Designing a minibinder against Gp27

The target is Gp27, or possibly one domain of it, with this sequence: MTYLEAVKEDRQQCMDGLKELVALPKLETRYTNLASIAINKEIKWLMACIHDMNKKIKLEEKKNDRN

Its binding site is a helical surface where nonpolar residues such as M15, L18, I43 and M47 lie alongside N40, H51 and the lysines K41, K44, K55 and K58.

The starting binder has 94 residues: MLTEEEIFGFAPIIGFDILEFVEKTGDFDSDKFFKARIKKAIEENDLGLAKALSKFLVEFDKPESLEDVLEKALRAKTREELKKYAEEIIKGIN

The predicted pose of the binder on its target:
């Protein structure tokens, strides 16, 4: 497995996690505010990870674009 | 004006929009997504969403030169004021 392939796989795992979390229905219980805050923080974290991996992929693809 | 908790409340909306962008375009360039979505949110007068998008973009790219501009954007009280600072953020993220 190349570095580029590994980073793309990690990005896809973060994308899959993001899909799962944004699809969760909001639960209106007495503990929902804490759970909602935790879920929203994880969504932000996954977006940050995807962003970082996109930068790594762009950089690596530039290196591979050489003759 | 917006608290950290209120900004996190936009995360599911932004996450869904990122997923839709990637699925429709096949393009993983999240900077393009954030820049376009900030402009759209301002046009729609959704200042809270525009502020949250701006905060996430600056935090994700971590440009030290834009921290002061972001603070001004987060404090903006009108669409025109937010548009001014959001455009500075968009130009600075390259």
């Amino acid at each position: 497995m190349t570095y580029l392939e590994a980073v793309k796989e990690d990005r896809q795992q973060c994308m899959d996690g993001l899909k799962e979390l944004v699809a969760l229905p909001k639960l209106e219980t007495r503990y929902t505010n804490l759970a909602s805050i935790a879920i929203n923080k994880e969504i932000k974290w996954l977006m940050a990870c995807i962003h970082d991996m996109n930068k790594k992929i762009k950089l690596e693809e530039k290196k591979n674009d050489r003759n | 004006m917006l608290t950290e908790e209120e900004i996190f409340g936009f995360a599911p909306i932004i996450g869904f929009d990122i997923l839709e962008f990637v699925e429709k375009t096949g393009d993983f360039d999240s900077d393009k997504f954030f820049k376009a979505r900030i402009k759209k949110a301002i046009e729609e007068n959704d200042l809270g969403l525009a502020k949250a998008l701006s905060k996430f973009l600056v935090e994700f790219d971590k440009p030290e030169s834009l921290e002061d501009v972001l603070e001004k954007a987060l404090r903006a009280k009108t669409r025109e004021e937010l548009k001014k600072y959001a455009e500075e953020i968009i130009k600075g993220i390259n």

Every structure and outcome here is a computer prediction, untested by experiment. Each variant is built on the template, meaning the best design so far, and compared with it.

What happens with F8D, in the binder's first helix? Predicted affinity increases. The phenylalanine lies against target K41 and K44, with a backbone hydrogen bond to N40. Aspartate instead forms a salt bridge with K44, suggesting that a negative charge suits these lysines better than a ring. This variant becomes the template.

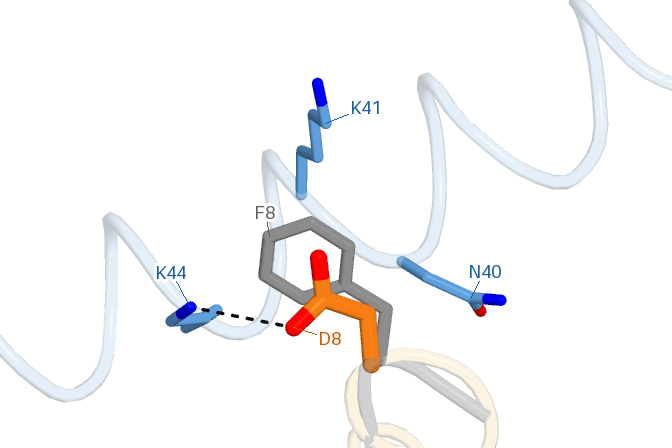
F8D near target N40, K41 and K44, with the old side chain gray, the new one orange and target residues blue. Throughout, dashed lines are the polar contacts of just the one model drawn; the text counts only contacts that most of the models share.

What about another acid on the same helix, L19E? This variant is predicted to bind far worse. Leucine rests against target M15, L18 and K19, whereas with glutamate the binder cannot be placed reliably. Burying a charge in that largely oily patch is probably too costly, and the template keeps L19.

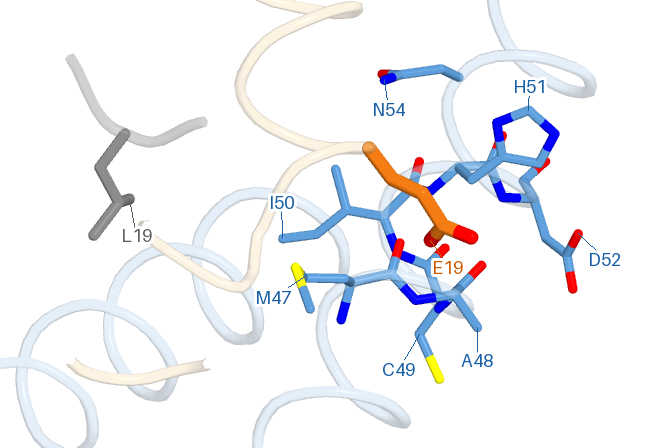
L19E superimposed on the template's pose, with target M47, I50, H51 and N54.

How does I14Y fare, also in the first helix? Predicted affinity decreases sharply. Isoleucine contacts target M47, and tyrosine leaves the binding position uncertain. Its larger ring may not fit there, so I14 stays.

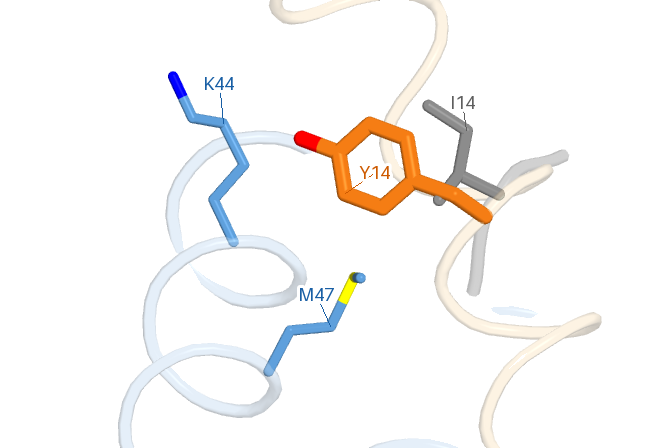
I14Y beside target K44 and M47.

And P12T, two residues earlier? It is predicted to bind much worse. Proline sits against target N40 and I43, while threonine yields no dependable complex. The compact proline ring, which is retained, may provide a close fit or shape the local backbone.

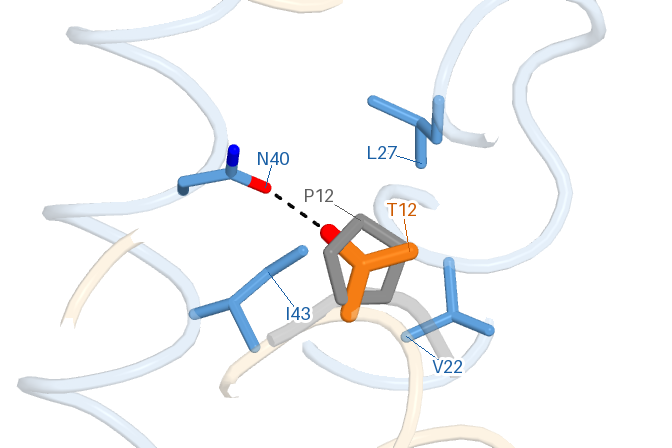
P12T with target V22, L27, N40 and I43.

Suppose E5R in the first helix comes with F60Q in the third? Predicted affinity decreases greatly. In the template, E5 only grazes target I37, but F60 lies across target K44, M47, A48 and H51. Losing that ring is a plausible cause, though the variant has no reliable pose and the mutations cannot be separated. Neither is kept.

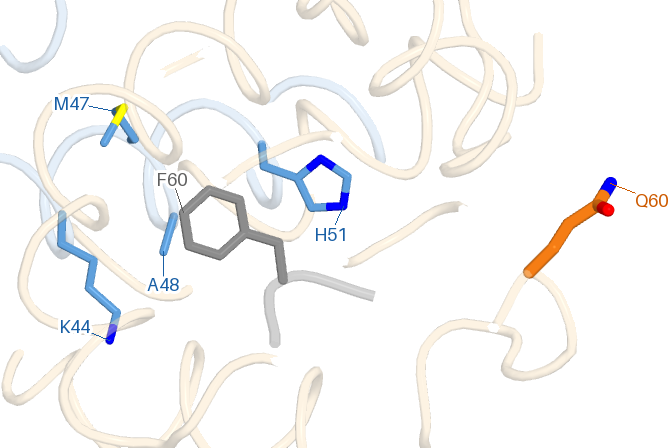
F60Q overlaid on the template's pose, near target K44, M47, A48 and H51.

What if G15Y, in the first helix, is paired with F60K? The pair is predicted to bind far worse and is dropped. No clear binding arrangement emerges. Glycine lightly touches target L18, V22 and M47, so tyrosine may crowd them, while lysine removes the broad aromatic contact of binder F60. Either could be responsible.

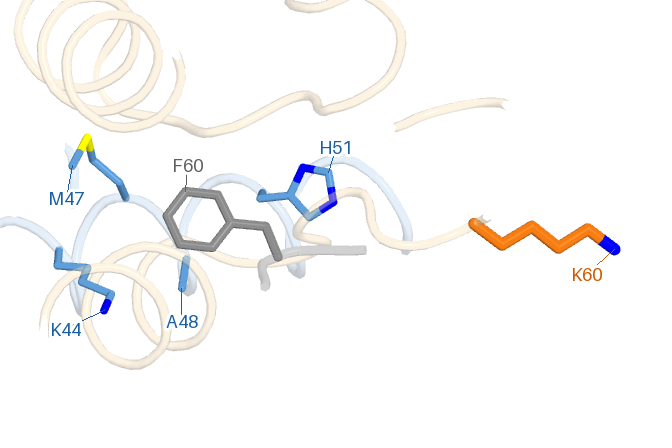
F60K placed on the template's pose, with target K44, M47, A48 and H51.

What does A11L do in the first helix? It brings a large decrease in predicted affinity. Alanine fits against target N40 and I43, whereas leucine meets N40, K44 and M47. The binder shifts, and its L19 loses contact with target M15. The extra bulk seems to disturb the fit farther along the helix, so alanine remains.

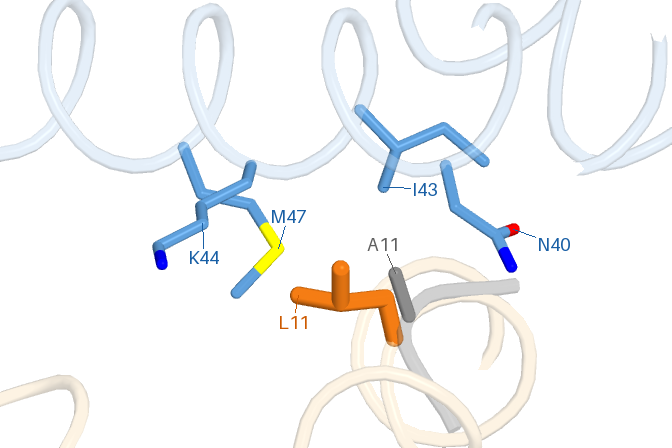
A11L among target N40, I43, K44 and M47.

How about F16R in the first helix with D61N in the third? Together they are predicted to bind better. Arginine rests on target V22, which phenylalanine only brushed. Asparagine gives up a hydrogen bond to target H51 and a salt bridge to target K55, but binder D31 takes over both. Binder F28 and S30 lose hydrogen bonds to target N54 and H51, respectively. Neither mutation can be credited alone, and both enter the template.

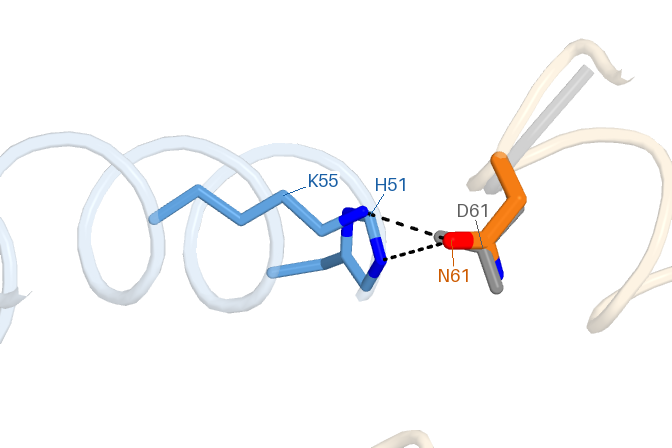
D61N next to target H51 and K55.

Does adding a hydroxyl in the third helix, F56Y, matter? Predicted affinity is about the same. Both rings contact target K44 and M47, although binder D8 loses its salt bridge to K44 in the variant. The template keeps phenylalanine.

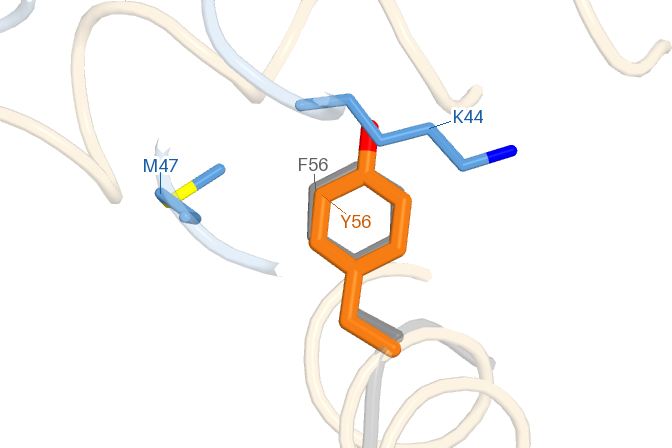
F56Y alongside target K44 and M47.

What follows from G9Y in the first helix? The variant is predicted to bind worse, so glycine stays. Glycine just reaches target N40, while tyrosine finds no lasting partner. Binder L2 and E4 gain contacts with target K44 and K41, respectively, but binder D8 loses its bridge to K44, P12 its packing on target I43, and F28 its packing on target N54. That exchange appears unfavorable.

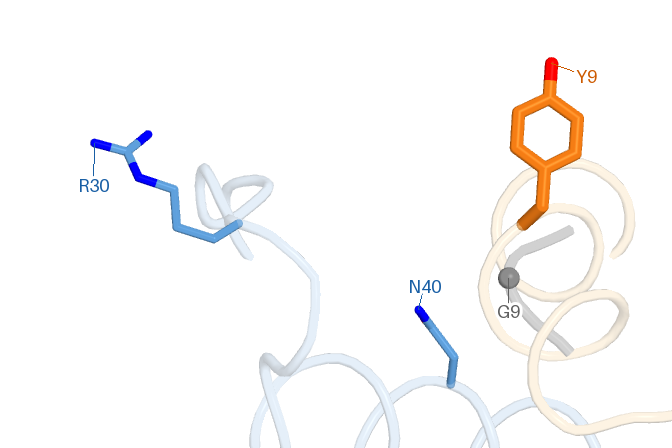
G9Y with target R30 and N40.

What of E4S, near the binder's amino terminus? Predicted binding hardly changes. Glutamate only skims target K44 and serine makes no consistent contact, so little seems to depend on this charge. The mutation is not kept.

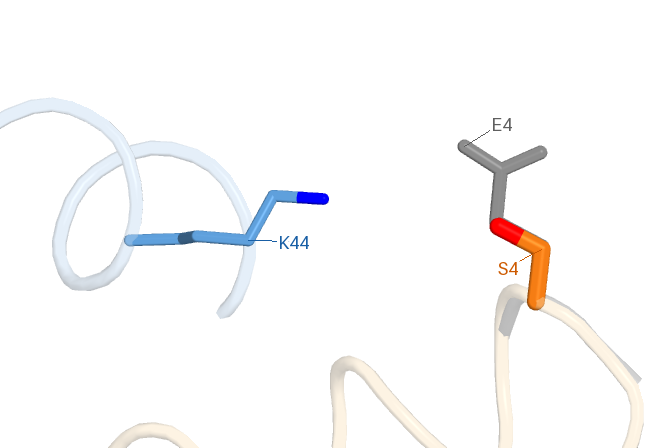
E4S and target K44.

Does shortening a side chain with R16N make a difference? Predicted affinity holds roughly steady. Arginine lies against target V22 and asparagine scarcely reaches it, which suggests that this contact contributes little. Arginine stays.

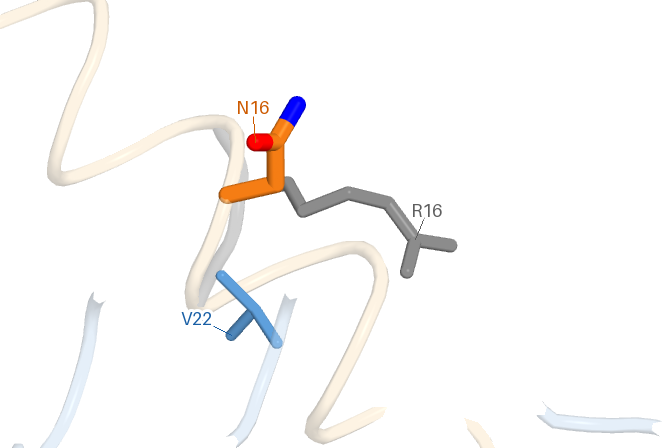
R16N near target V22.

How does G9H compare with the template? Predicted affinity decreases. Histidine loses glycine's light touch on target N40, and the binder shifts. As with tyrosine, binder L2 and E4 gain contacts while D8 and P12 lose some, and here binder D31 also loses its hydrogen bond to target H51. A ring at position 9 seems to disturb its neighbors, and glycine is retained.

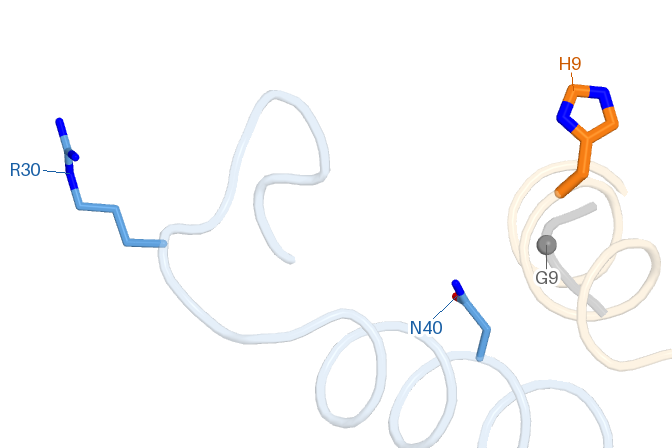
G9H with target R30 and N40.

And I13M, in the same helix? It is predicted to bind about equally well. Neither side chain keeps in contact with the target, which probably explains the indifference. The template is unchanged.

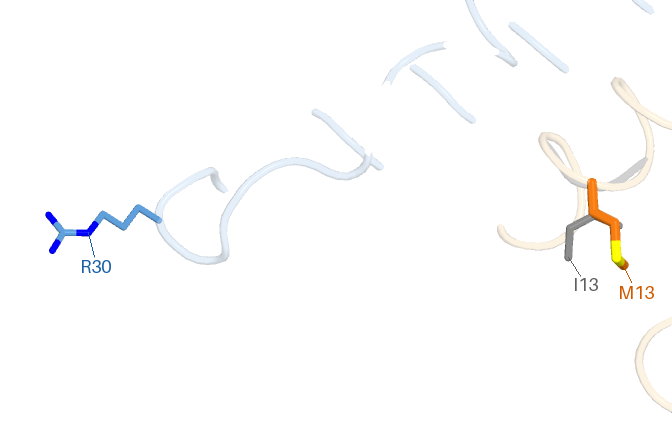
I13M shown with target R30.

What happens farther along that helix, with I18Y? Predicted affinity increases. Isoleucine contacts target M47, while tyrosine spans M15, M47 and I50, apparently covering the nonpolar patch more fully. Among other adjustments, binder D8 gains a salt bridge to target K41 and binder F28 regains its backbone hydrogen bond to target N54, though binder F56 leaves M47. Y18 joins the template.

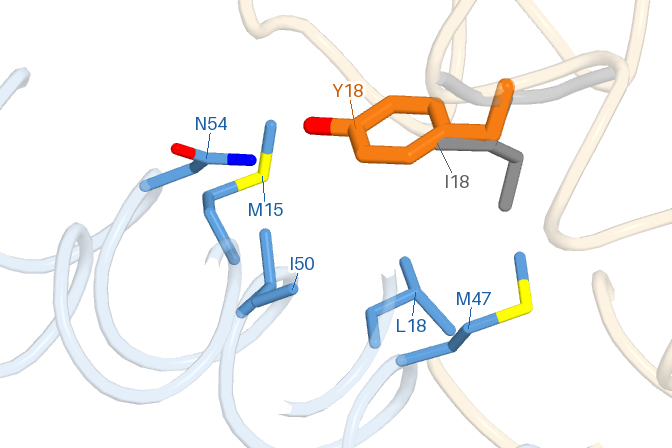
I18Y among target M15, L18, M47, I50 and N54.

Does the large ring of R16W change anything? Predicted affinity stays about level. In this template arginine only brushes target V22, and tryptophan settles against it to no evident benefit. Position 16 again looks tolerant, and arginine remains.

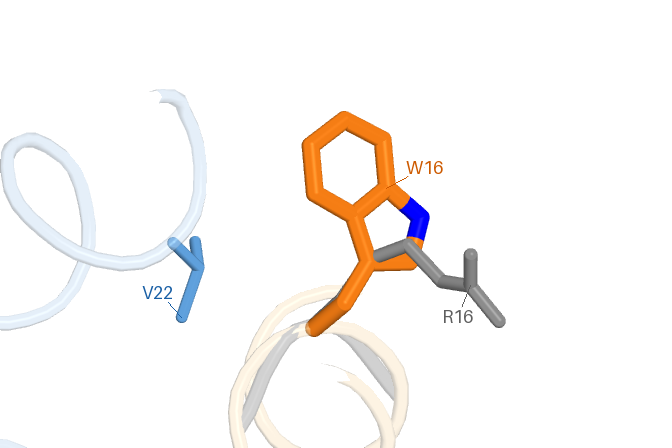
R16W beside target V22.

What if two acids become amides, E5Q in the first helix and D29N in the following loop? Predicted binding is much the same. Glutamine preserves the contact with target I37. Asparagine trades a salt bridge to target K58 for a faint touch on target N54, and binder D31 loses its bridge to target K55. These bridges seem dispensable here, but neither mutation is carried forward.

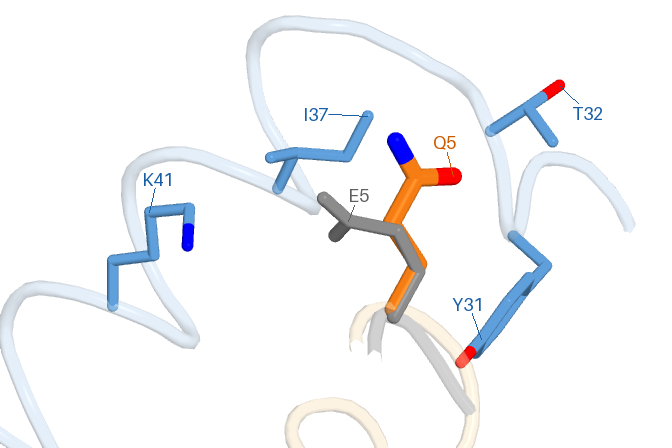
E5Q with target Y31, T32, I37 and K41.

How does G9H fare together with F60R? The variant is predicted to bind worse and is set aside. Histidine, like glycine, merely grazes target N40. Arginine keeps phenylalanine's contacts with target A48 and H51 and adds a salt bridge to D52, but loses K44 and M47. Binder Y18 also leaves target M15. Since G9H alone lowers predicted affinity in an earlier template, the arginine's share is unclear.

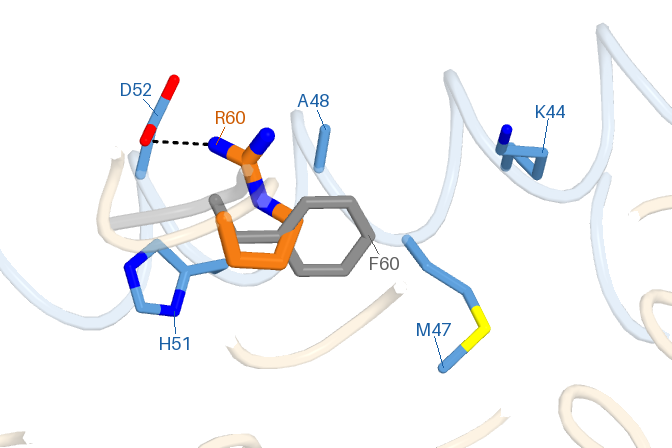
F60R near target K44, M47, A48, H51 and D52.

The best design overall carries F8D, F16R, I18Y and D61N. Its interface is modelled with confidence, and it is predicted to bind far better than the start. Its sequence is: MLTEEEIDGFAPIIGRDYLEFVEKTGDFDSDKFFKARIKKAIEENDLGLAKALSKFLVEFNKPESLEDVLEKALRAKTREELKKYAEEIIKGIN

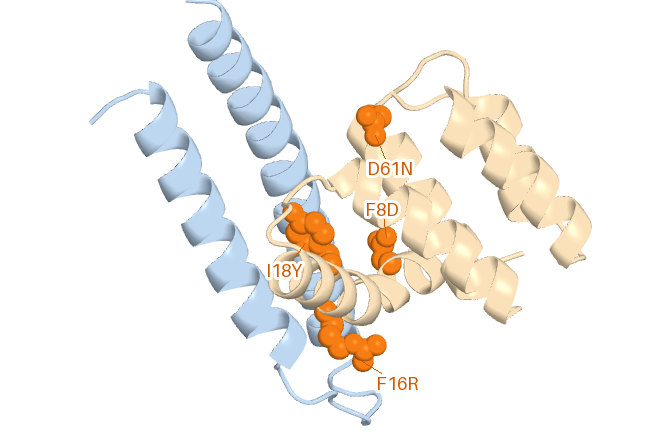
The final complex, with the target pale blue, the binder pale orange and side chains that differ from the start as orange spheres.

What, then, does Gp27 want from a binder? The predictions favor nonpolar cover for target M15 and M47, supplied by isoleucine at binder position 14, tyrosine at 18 and leucine at 19. Phenylalanine at 60 probably belongs with them, although it is only ever changed alongside another residue. They also favor an acid at binder position 8, facing target K41 and K44, and the compact binder residues G9, A11 and P12 near target N40 and I43.

Binder positions 4, 13, 16 and 56 tolerate the substitutions tried singly, and 5 and 29 accept amides together. The predictions argue against rings at 9, extra bulk at 11 or 14, threonine at 12 and a negative charge at 19. Placement matters as much as chemistry: tyrosine increases predicted affinity at 18 and sharply decreases it at 14, one helical turn away.